# An antibody interface on a DUF1508 protein

A lysine projects from a strand at the centre of this site, with a helix bearing glutamate and arginine nearby. The target is a DUF1508 domain-containing protein from Bordetella hinzii, and the binder is an antibody Fv. All structures and effects on binding are informed guesses from structure prediction, not measurements.

Target sequence: MPASTAVIPDRQESIMASWFELRRDGSGRYHFVLKDRHGETILTSNAYPSAAAAQAGIAAVQAHCTDGTCYLKEATGDGRCYFTLLQSDGKPIASSEVYGNEAARALAIQSLKDSGTTQDIRPAPAPAAARQTAVAMPAAAV

Starting design: VH: QVQLQESGPGLVAPSQSLSITCTVSGFSSTYPIDNWVRQPPGKGLEWLGMINVLGITRYNSALKSRLSISKDNSKSQVFLKMNSLHTDDTARYYCARRYKNYLAYWGQGTTVTVSS VL: DIVLTQSPASLSASVGETVTITCRASGNLDDDLAWYQQKQGKSPQLLVYYVDKLADGVPSRFSGSGSGTQYSLKINSLQPDDFGSYYCQHFDSLLTFGGGTKLEIK

The two are predicted to dock like this:
Amino acid sequence: MPASTAVIPDRQESIMASWFELRRDGSGRYHFVLKDRHGETILTSNAYPSAAAAQAGIAAVQAHCTDGTCYLKEATGDGRCYFTLLQSDGKPIASSEVYGNEAARALAIQSLKDSGTTQDIRPAPAPAAARQTAVAMPAAAV
Amino acid sequence: QVQLQESGPGLVAPSQSLSITCTVSGFSSTYPIDNWVRQPPGKGLEWLGMINVLGITRYNSALKSRLSISKDNSKSQVFLKMNSLHTDDTARYYCARRYKNYLAYWGQGTTVTVSS
Amino acid sequence: DIVLTQSPASLSASVGETVTITCRASGNLDDDLAWYQQKQGKSPQLLVYYVDKLADGVPSRFSGSGSGTQYSLKINSLQPDDFGSYYCQHFDSLLTFGGGTKLEIK
Repeated sequence: MPASTAVIPDRQESIMASWFELRRDGSGRYHFVLKDRHGETILTSNAYPSAAAAQAGIAAVQAHCTDGTCYLKEATGDGRCYFTLLQSDGKPIASSEVYGNEAARALAIQSLKDSGTTQDIRPAPAPAAARQTAVAMPAAAV
Repeated sequence: QVQLQESGPGLVAPSQSLSITCTVSGFSSTYPIDNWVRQPPGKGLEWLGMINVLGITRYNSALKSRLSISKDNSKSQVFLKMNSLHTDDTARYYCARRYKNYLAYWGQGTTVTVSS
Repeated sequence: DIVLTQSPASLSASVGETVTITCRASGNLDDDLAWYQQKQGKSPQLLVYYVDKLADGVPSRFSGSGSGTQYSLKINSLQPDDFGSYYCQHFDSLLTFGGGTKLEIK
């Protein structure tokens, strides 16, 4: 291990990490999404009245995503399918994207089980030009 | 705490239609996805279909052309209709409420006999 | 559609014996497998969910196991109240029951 005072995480985990995005909409409500390593959306939450409530929702995903009893399988009216992640008491946390078939949903459930414990929580990206200039924030470069 | 009770016609002639009502009672915060299951005499359980809180239905693929499930939320009732009855449709008919991916609450069932 | 094949279709056993009932699936169930008990003349009742979780009030002499396409229900030290029919069930857009296993007193 390097002698730096900063703890170096397992580099494989850092490179492969999925992440949460905490978003604020035009009405002042908050929600989160979970992204896979390719930037595709795995989960979208309901709206929350505050950033703190949305962050508690993220913690709920992290705490429940490895528990298979917390996955409610659902279908749309046209026969496509999705899932909703629940707390252990049955209260919904967040819903997946809509999939064309059950096999795709099954893969997405497994992906969430593998990646939903990520501690990487990001603000929503700014416009593309501002995002390019903000990528190397000094505090985050630790 | 959720209770379900089926009410049906008892005896129905072939080629006619079956209508069964499921009345749901109890103070529950469970997601109201309701299912119909039947059991012919001496045989196993056969799922017929379901209806969710939004009125979206799914049916057993082999039977779906003859089935219709609907509900009246104001009366806490779920309805099964089956057209073009045959004697093989003789069975005990249950309504059941899904909790997550499982049928956690069942009615007592009502027997329907299809005979001339 | 997933097909569930239970075996045996029936069996006879004595009080105090241990029995095992199996459920084989035509495809991977991803652990969404439940067991129901139906006593003579009664409605089915949820017994086991998510392979091995006991429903409320179910005695610990019942246990579920399995993964993928093979699942089992084991009943240790049979009691008189355990005789009846047992069904496995899967849900993945449609709901499917196994054919059932009738457990009779010898």

Numbering is sequential along each chain. Binder residues carry HC (heavy chain) or LC (light chain), and all others belong to the target. Each round is compared with the reference, the best design so far.

At the start, LC Asp32 and LC Asp92 form salt bridges with that lysine, Lys73, and LC Asp92 also pairs with Arg105. CDR-H3 hydrogen-bonds to the backbone of Thr69, Tyr71 and Lys73.

## The strand and the CDR3 loops

Round 1 puts tryptophan in place of HC Arg58 and arginine in place of HC Tyr99. The binder's predicted hold on the target is far weaker. The original residues only graze Ala75 and the Ser88–Gly90 loop, respectively. The variant cannot be placed reliably, so contacts do not explain the loss.

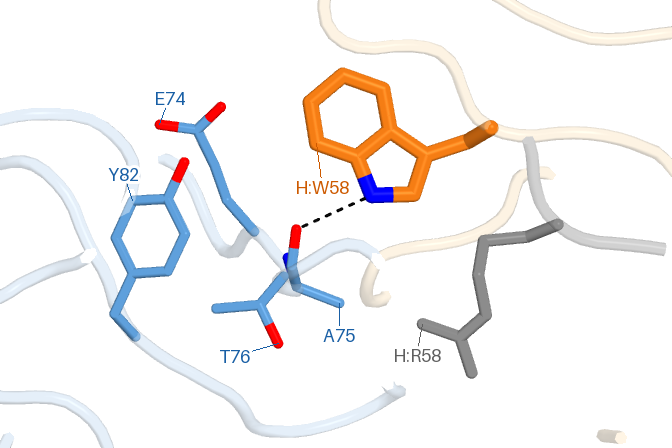
Tryptophan in place of HC Arg58 near Ala75 and Thr76, with the old side chain gray, the new one orange and target residues blue. Each close-up shows one of several predicted models, with close polar atoms joined by dashes; the text follows the consensus of the predictions, so the two can differ.

Round 2, glutamate in place of HC Lys100 and aspartate in place of LC Ser93: a far worse predicted binder. In the reference, the lysine bonds to the Thr69 backbone and rests on Leu86, while the serine bonds to Glu102 and Arg105. No trustworthy complex emerges. Glutamate cannot donate the lysine's hydrogen bond, and aspartate may repel Glu102.

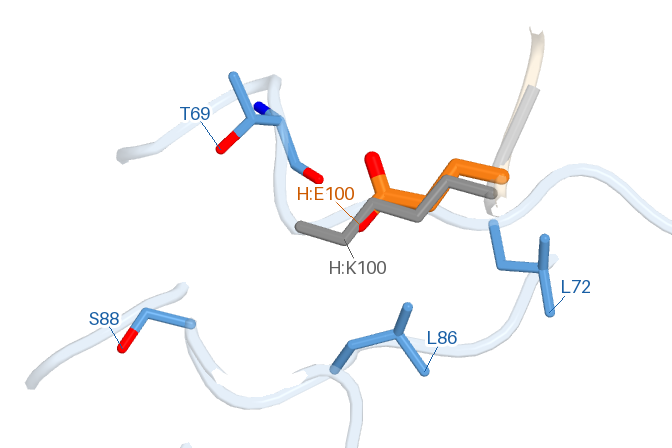
Glutamate in place of HC Lys100, overlaid on the earlier design's pose, with Thr69, Leu72, Leu86 and Ser88.

Round 3 puts glycine in place of both HC Arg98 and LC Phe91. Modelled recognition of the target is poorer than in the reference. The arginine's light touch on Leu72 and Lys73 disappears, as does the phenylalanine's packing on Lys73. HC Asn101 also loses its backbone bonds to the strand, suggesting that the glycines loosen the loops.

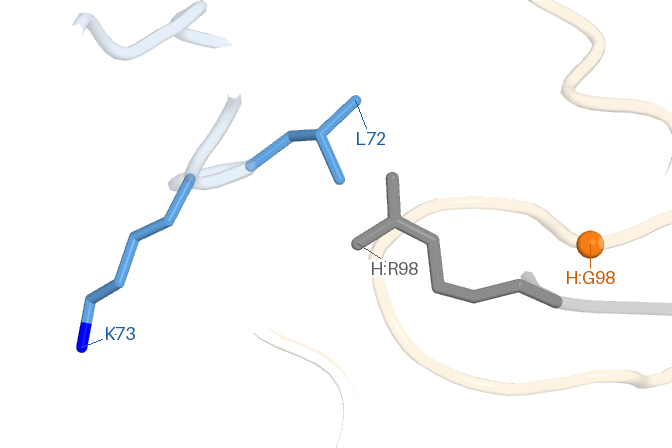
Glycine in place of HC Arg98, beside Leu72 and Lys73.

## Thr69 and the edges of the site

Round 4 puts serine in place of HC Thr30, threonine in place of HC Ile56 and tryptophan in place of HC Tyr102. Together they strengthen the predicted interaction, and the variant becomes the reference. HC position 30 stays clear of the target, and the threonine only brushes Thr76 and Gly77, where isoleucine packs. The larger tryptophan reaches Thr69, which the tyrosine does not, and HC Lys100 gains bonds to Thr69 and the Ser88 backbone. Fuller coverage of Thr69 is a plausible cause, though no change is tested alone.

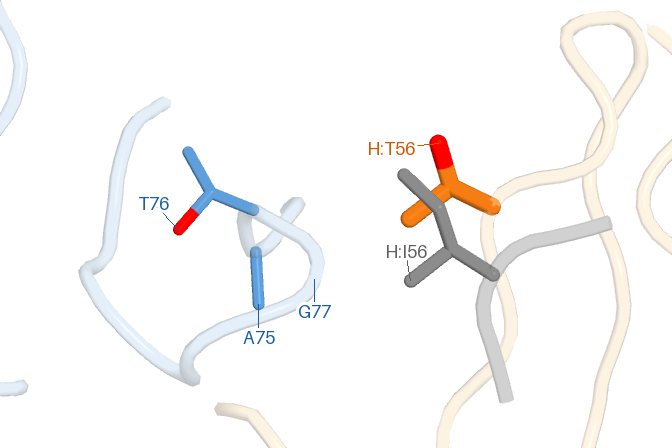
Threonine in place of HC Ile56, beside Ala75, Thr76 and Gly77.

Round 5 puts tyrosine in place of HC Ile33 and leucine in place of HC Trp102. The computed hold on the target is far weaker. Tyrosine still packs on Leu72, but leucine makes no lasting contact with Thr69, which also loses its packing with LC Lys53 and its backbone bond to HC Lys100. Exposure of Thr69, crowding near Leu72, or both may be responsible.

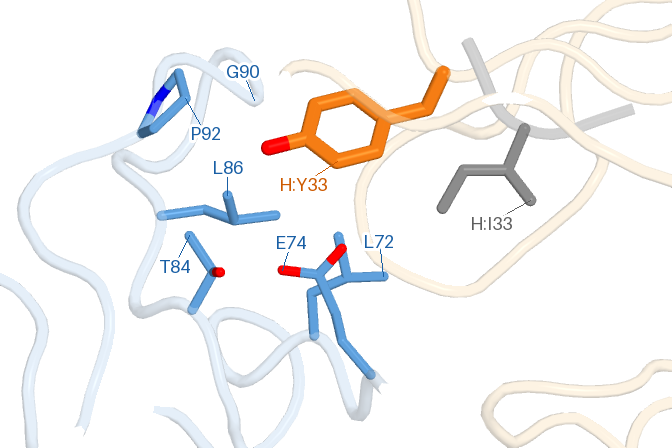
Tyrosine in place of HC Ile33, with Leu72, Glu74, Thr84 and Leu86.

Round 6, lysine in place of HC Arg58 and histidine in place of HC Tyr99: essentially no change in predicted binding, so the reference stands. Lysine keeps the positive charge and skims Ala75 and Thr76, as arginine does. Histidine packs on Asp89, which tyrosine only grazes. A new salt bridge from LC Asp30 to Lys73 may offset the loss of CDR-H3 bonds to the Lys73 backbone.

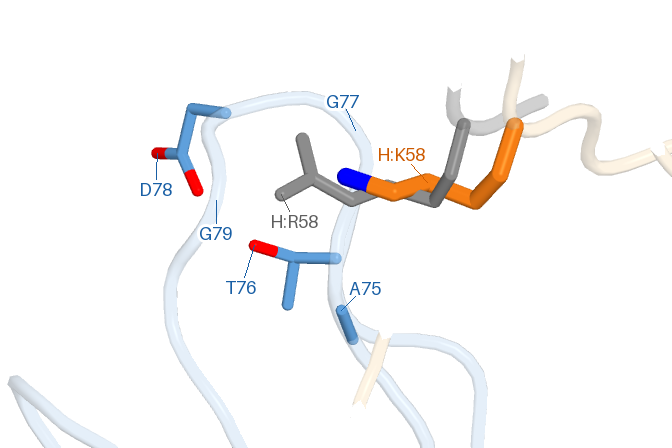
Lysine in place of HC Arg58, along the Ala75–Gly79 stretch.

Round 7 puts leucine in place of HC Ser29 and lysine in place of LC Asp31. Predicted recognition improves over the reference, and both changes are kept. Neither new residue holds a contact with the target, and the serine's faint touch on Asp89 and Lys91 is gone. The benefit is probably indirect: HC Tyr31 now bonds to Glu74, and HC Tyr99 bonds to the Asp89 backbone and packs on Gly90.

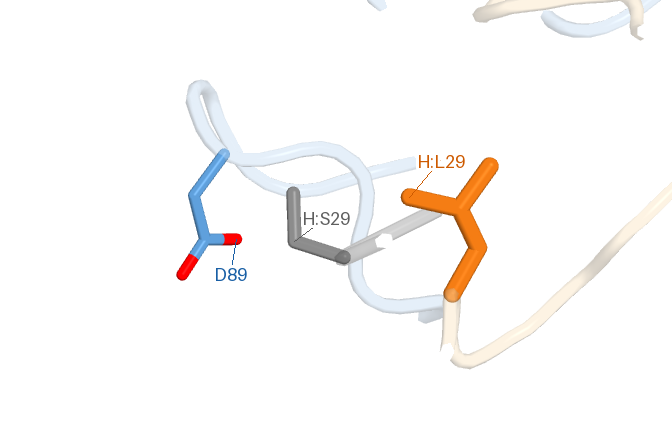
Leucine in place of HC Ser29, with Asp89.

## The helices on either side of Lys73

Round 8 puts tyrosine in place of both LC Asp30 and LC Phe91. The pair strengthens the modelled interaction and is carried forward. LC position 30 trades a salt bridge with Lys73 for packing on Ala106, while LC position 91 gives up a marginal touch on Lys73. HC Lys100 regains its Thr69 backbone bond. Because other aspartates already serve Lys73, a ring against the small, nonpolar Ala106 may be worth more than another charge.

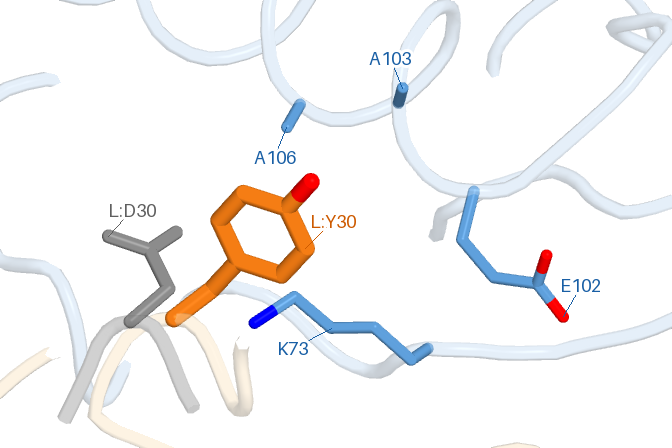
Tyrosine in place of LC Asp30, with Lys73, Glu102, Ala103 and Ala106.

Round 9 puts glutamine in place of HC Arg58 and leucine in place of LC Tyr50. The binder's hold is expected to be weaker. Glutamine exchanges packing on Ala75 for a bond to the Thr76 backbone, and leucine covers Gly68 and Thr69, as tyrosine does. However, LC Lys53 leaves Thr69 and HC Lys100 loses its backbone bond there, hinting that the flat ring supports neighbouring contacts better.

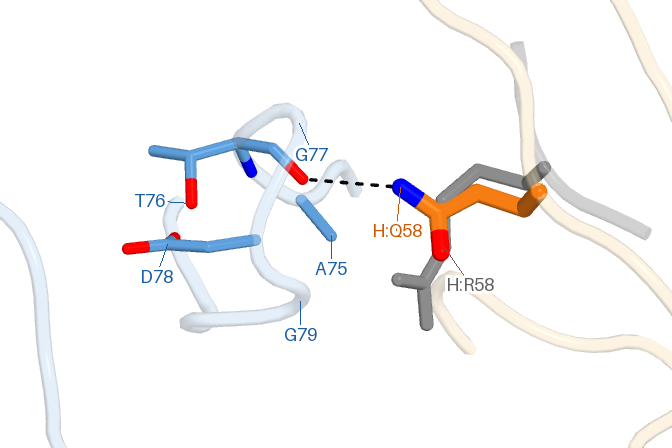
Glutamine in place of HC Arg58, beside Ala75, Thr76 and Gly77.

Round 10, tyrosine in place of HC Lys100 and glycine in place of LC Ser93: a far worse binder by prediction. In the reference, the lysine bonds to Thr69 and lies against Cys70, Leu86 and Gly90, while the serine packs on Glu74 and Ala75. The variant has no dependable binding mode. As in round 2, a slender, positively charged side chain may be hard to replace, but both rounds also alter the serine.

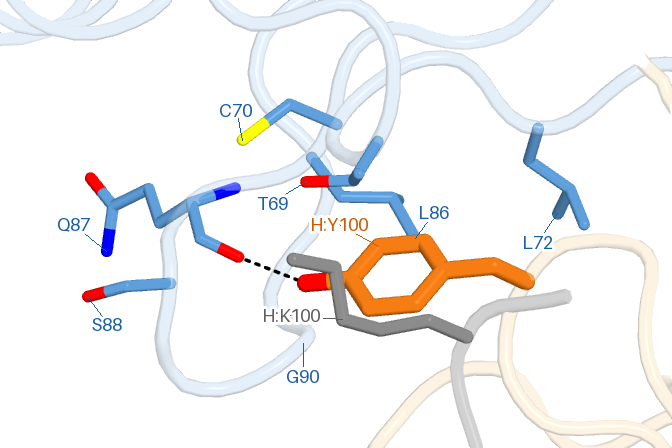
Tyrosine in place of HC Lys100, among Thr69, Cys70, Leu86 and Gly90.

Round 11 puts phenylalanine in place of HC Val53 and glutamine in place of LC Asp92. Computed recognition is poorer than in the reference. HC position 53 stays off the target. The aspartate packs on Lys73 and forms a salt bridge with Arg105, whereas glutamine packs on Glu102 and offers Arg105 only hydrogen bonds. The missing charge is a likely cost, although HC Lys100 also loses contacts.

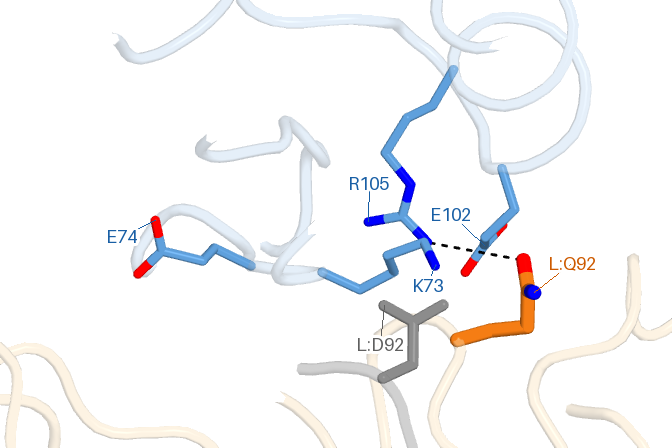
Glutamine in place of LC Asp92, with Lys73, Glu74, Glu102 and Arg105.

## The Asp89 loop and the Leu72–Ala75 strand

Round 12 puts methionine in place of HC Tyr99 and threonine in place of LC Asp32. These changes weaken the predicted interaction. The tyrosine bonds to the Ser88 backbone and packs on Asp89, but methionine just brushes Asp89. Threonine touches Lys73 without the aspartate's salt bridge. Each change removes a polar interaction, and either could account for the decline.

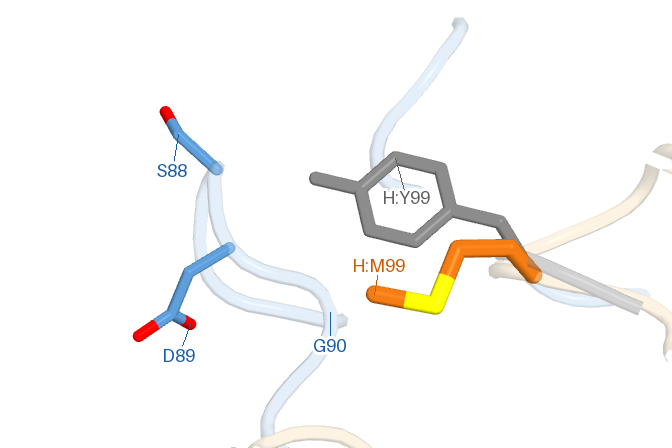
Methionine in place of HC Tyr99, beside Ser88, Asp89 and Gly90.

Round 13 puts tyrosine in place of HC Arg58 and leucine in place of HC Arg98. The modelled hold on the target is weaker. Packing on Ala75 fades to a graze, and leucine skims Leu72 without the arginine's touch on Lys73. HC Ile33 also loses its packing on Leu72. Both changes remove positive charge, which may matter on a surface bearing Glu74 and Asp78.

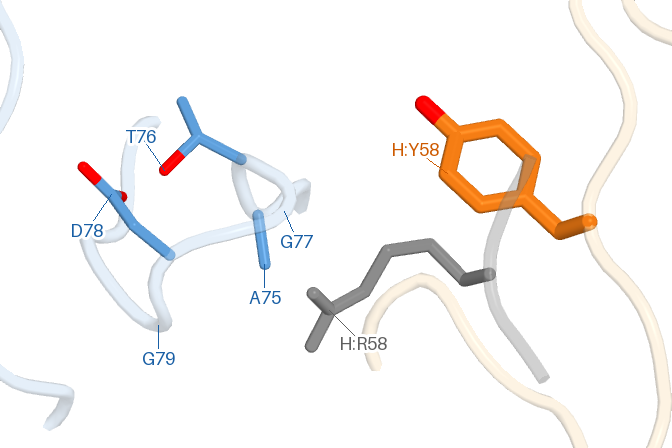
Tyrosine in place of HC Arg58, along the Ala75–Gly79 stretch.

Round 14, valine in place of HC Tyr31 and glutamate in place of LC Ser93: a worse predicted binder. Valine retains neither the tyrosine's packing on Leu72, Glu74 and Pro92 nor its bond to Glu74. Glutamate keeps the serine's packing and pairs with Arg105, but LC Asp92 loses that partner and sits close to the like-charged Glu102. The salt bridge thus appears to be moved rather than added.

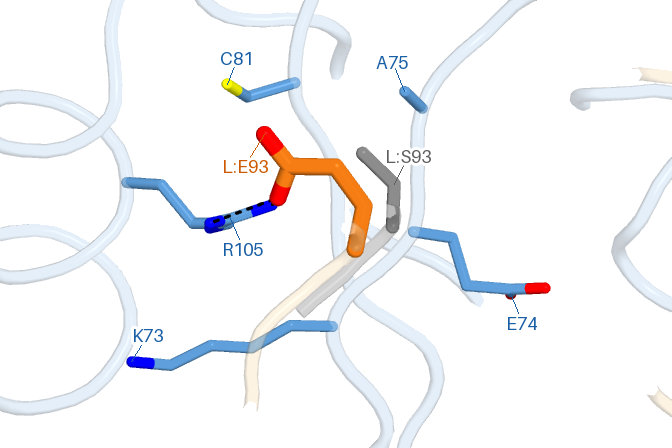
Glutamate in place of LC Ser93, with Lys73, Glu74, Ala75 and Arg105.

## The complete interface

The best design is the round 8 variant, which carries the changes of rounds 4, 7 and 8. Its interface is modelled with confidence, and it is predicted to bind far better than the starting design.

Final design: VH: QVQLQESGPGLVAPSQSLSITCTVSGFSLSYPIDNWVRQPPGKGLEWLGMINVLGTTRYNSALKSRLSISKDNSKSQVFLKMNSLHTDDTARYYCARRYKNWLAYWGQGTTVTVSS VL: DIVLTQSPASLSASVGETVTITCRASGNLYKDLAWYQQKQGKSPQLLVYYVDKLADGVPSRFSGSGSGTQYSLKINSLQPDDFGSYYCQHYDSLLTFGGGTKLEIK

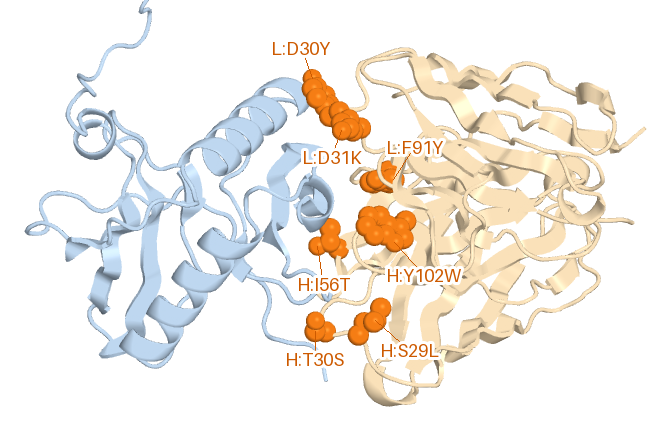
The final complex, with the target pale blue, the binder pale orange and side chains that differ from the start as orange spheres.

Since changes always come in groups, preferences at single positions are inferences. The predictions favor aspartates at LC 32 and LC 92 to meet Lys73 and Arg105. Around Thr69 they favor lysine at HC 100, flanked by the rings of HC Trp102 and LC Tyr50. Along the strand, HC Asn101 bonds to the Tyr71 backbone, HC Ile33 covers Leu72, and HC Tyr31 supplies both packing and a bond to Glu74. At the edges they favor tyrosine at LC 30 against Ala106, tyrosine or histidine at HC 99, arginine or lysine at HC 58, and serine at LC 93.

The predictions argue against replacing HC Lys100, neutralizing LC Asp32 or LC Asp92, and adding acids at LC 93. They also disfavor glycines in the CDR3 loops and aliphatic residues in place of the contacting aromatic rings.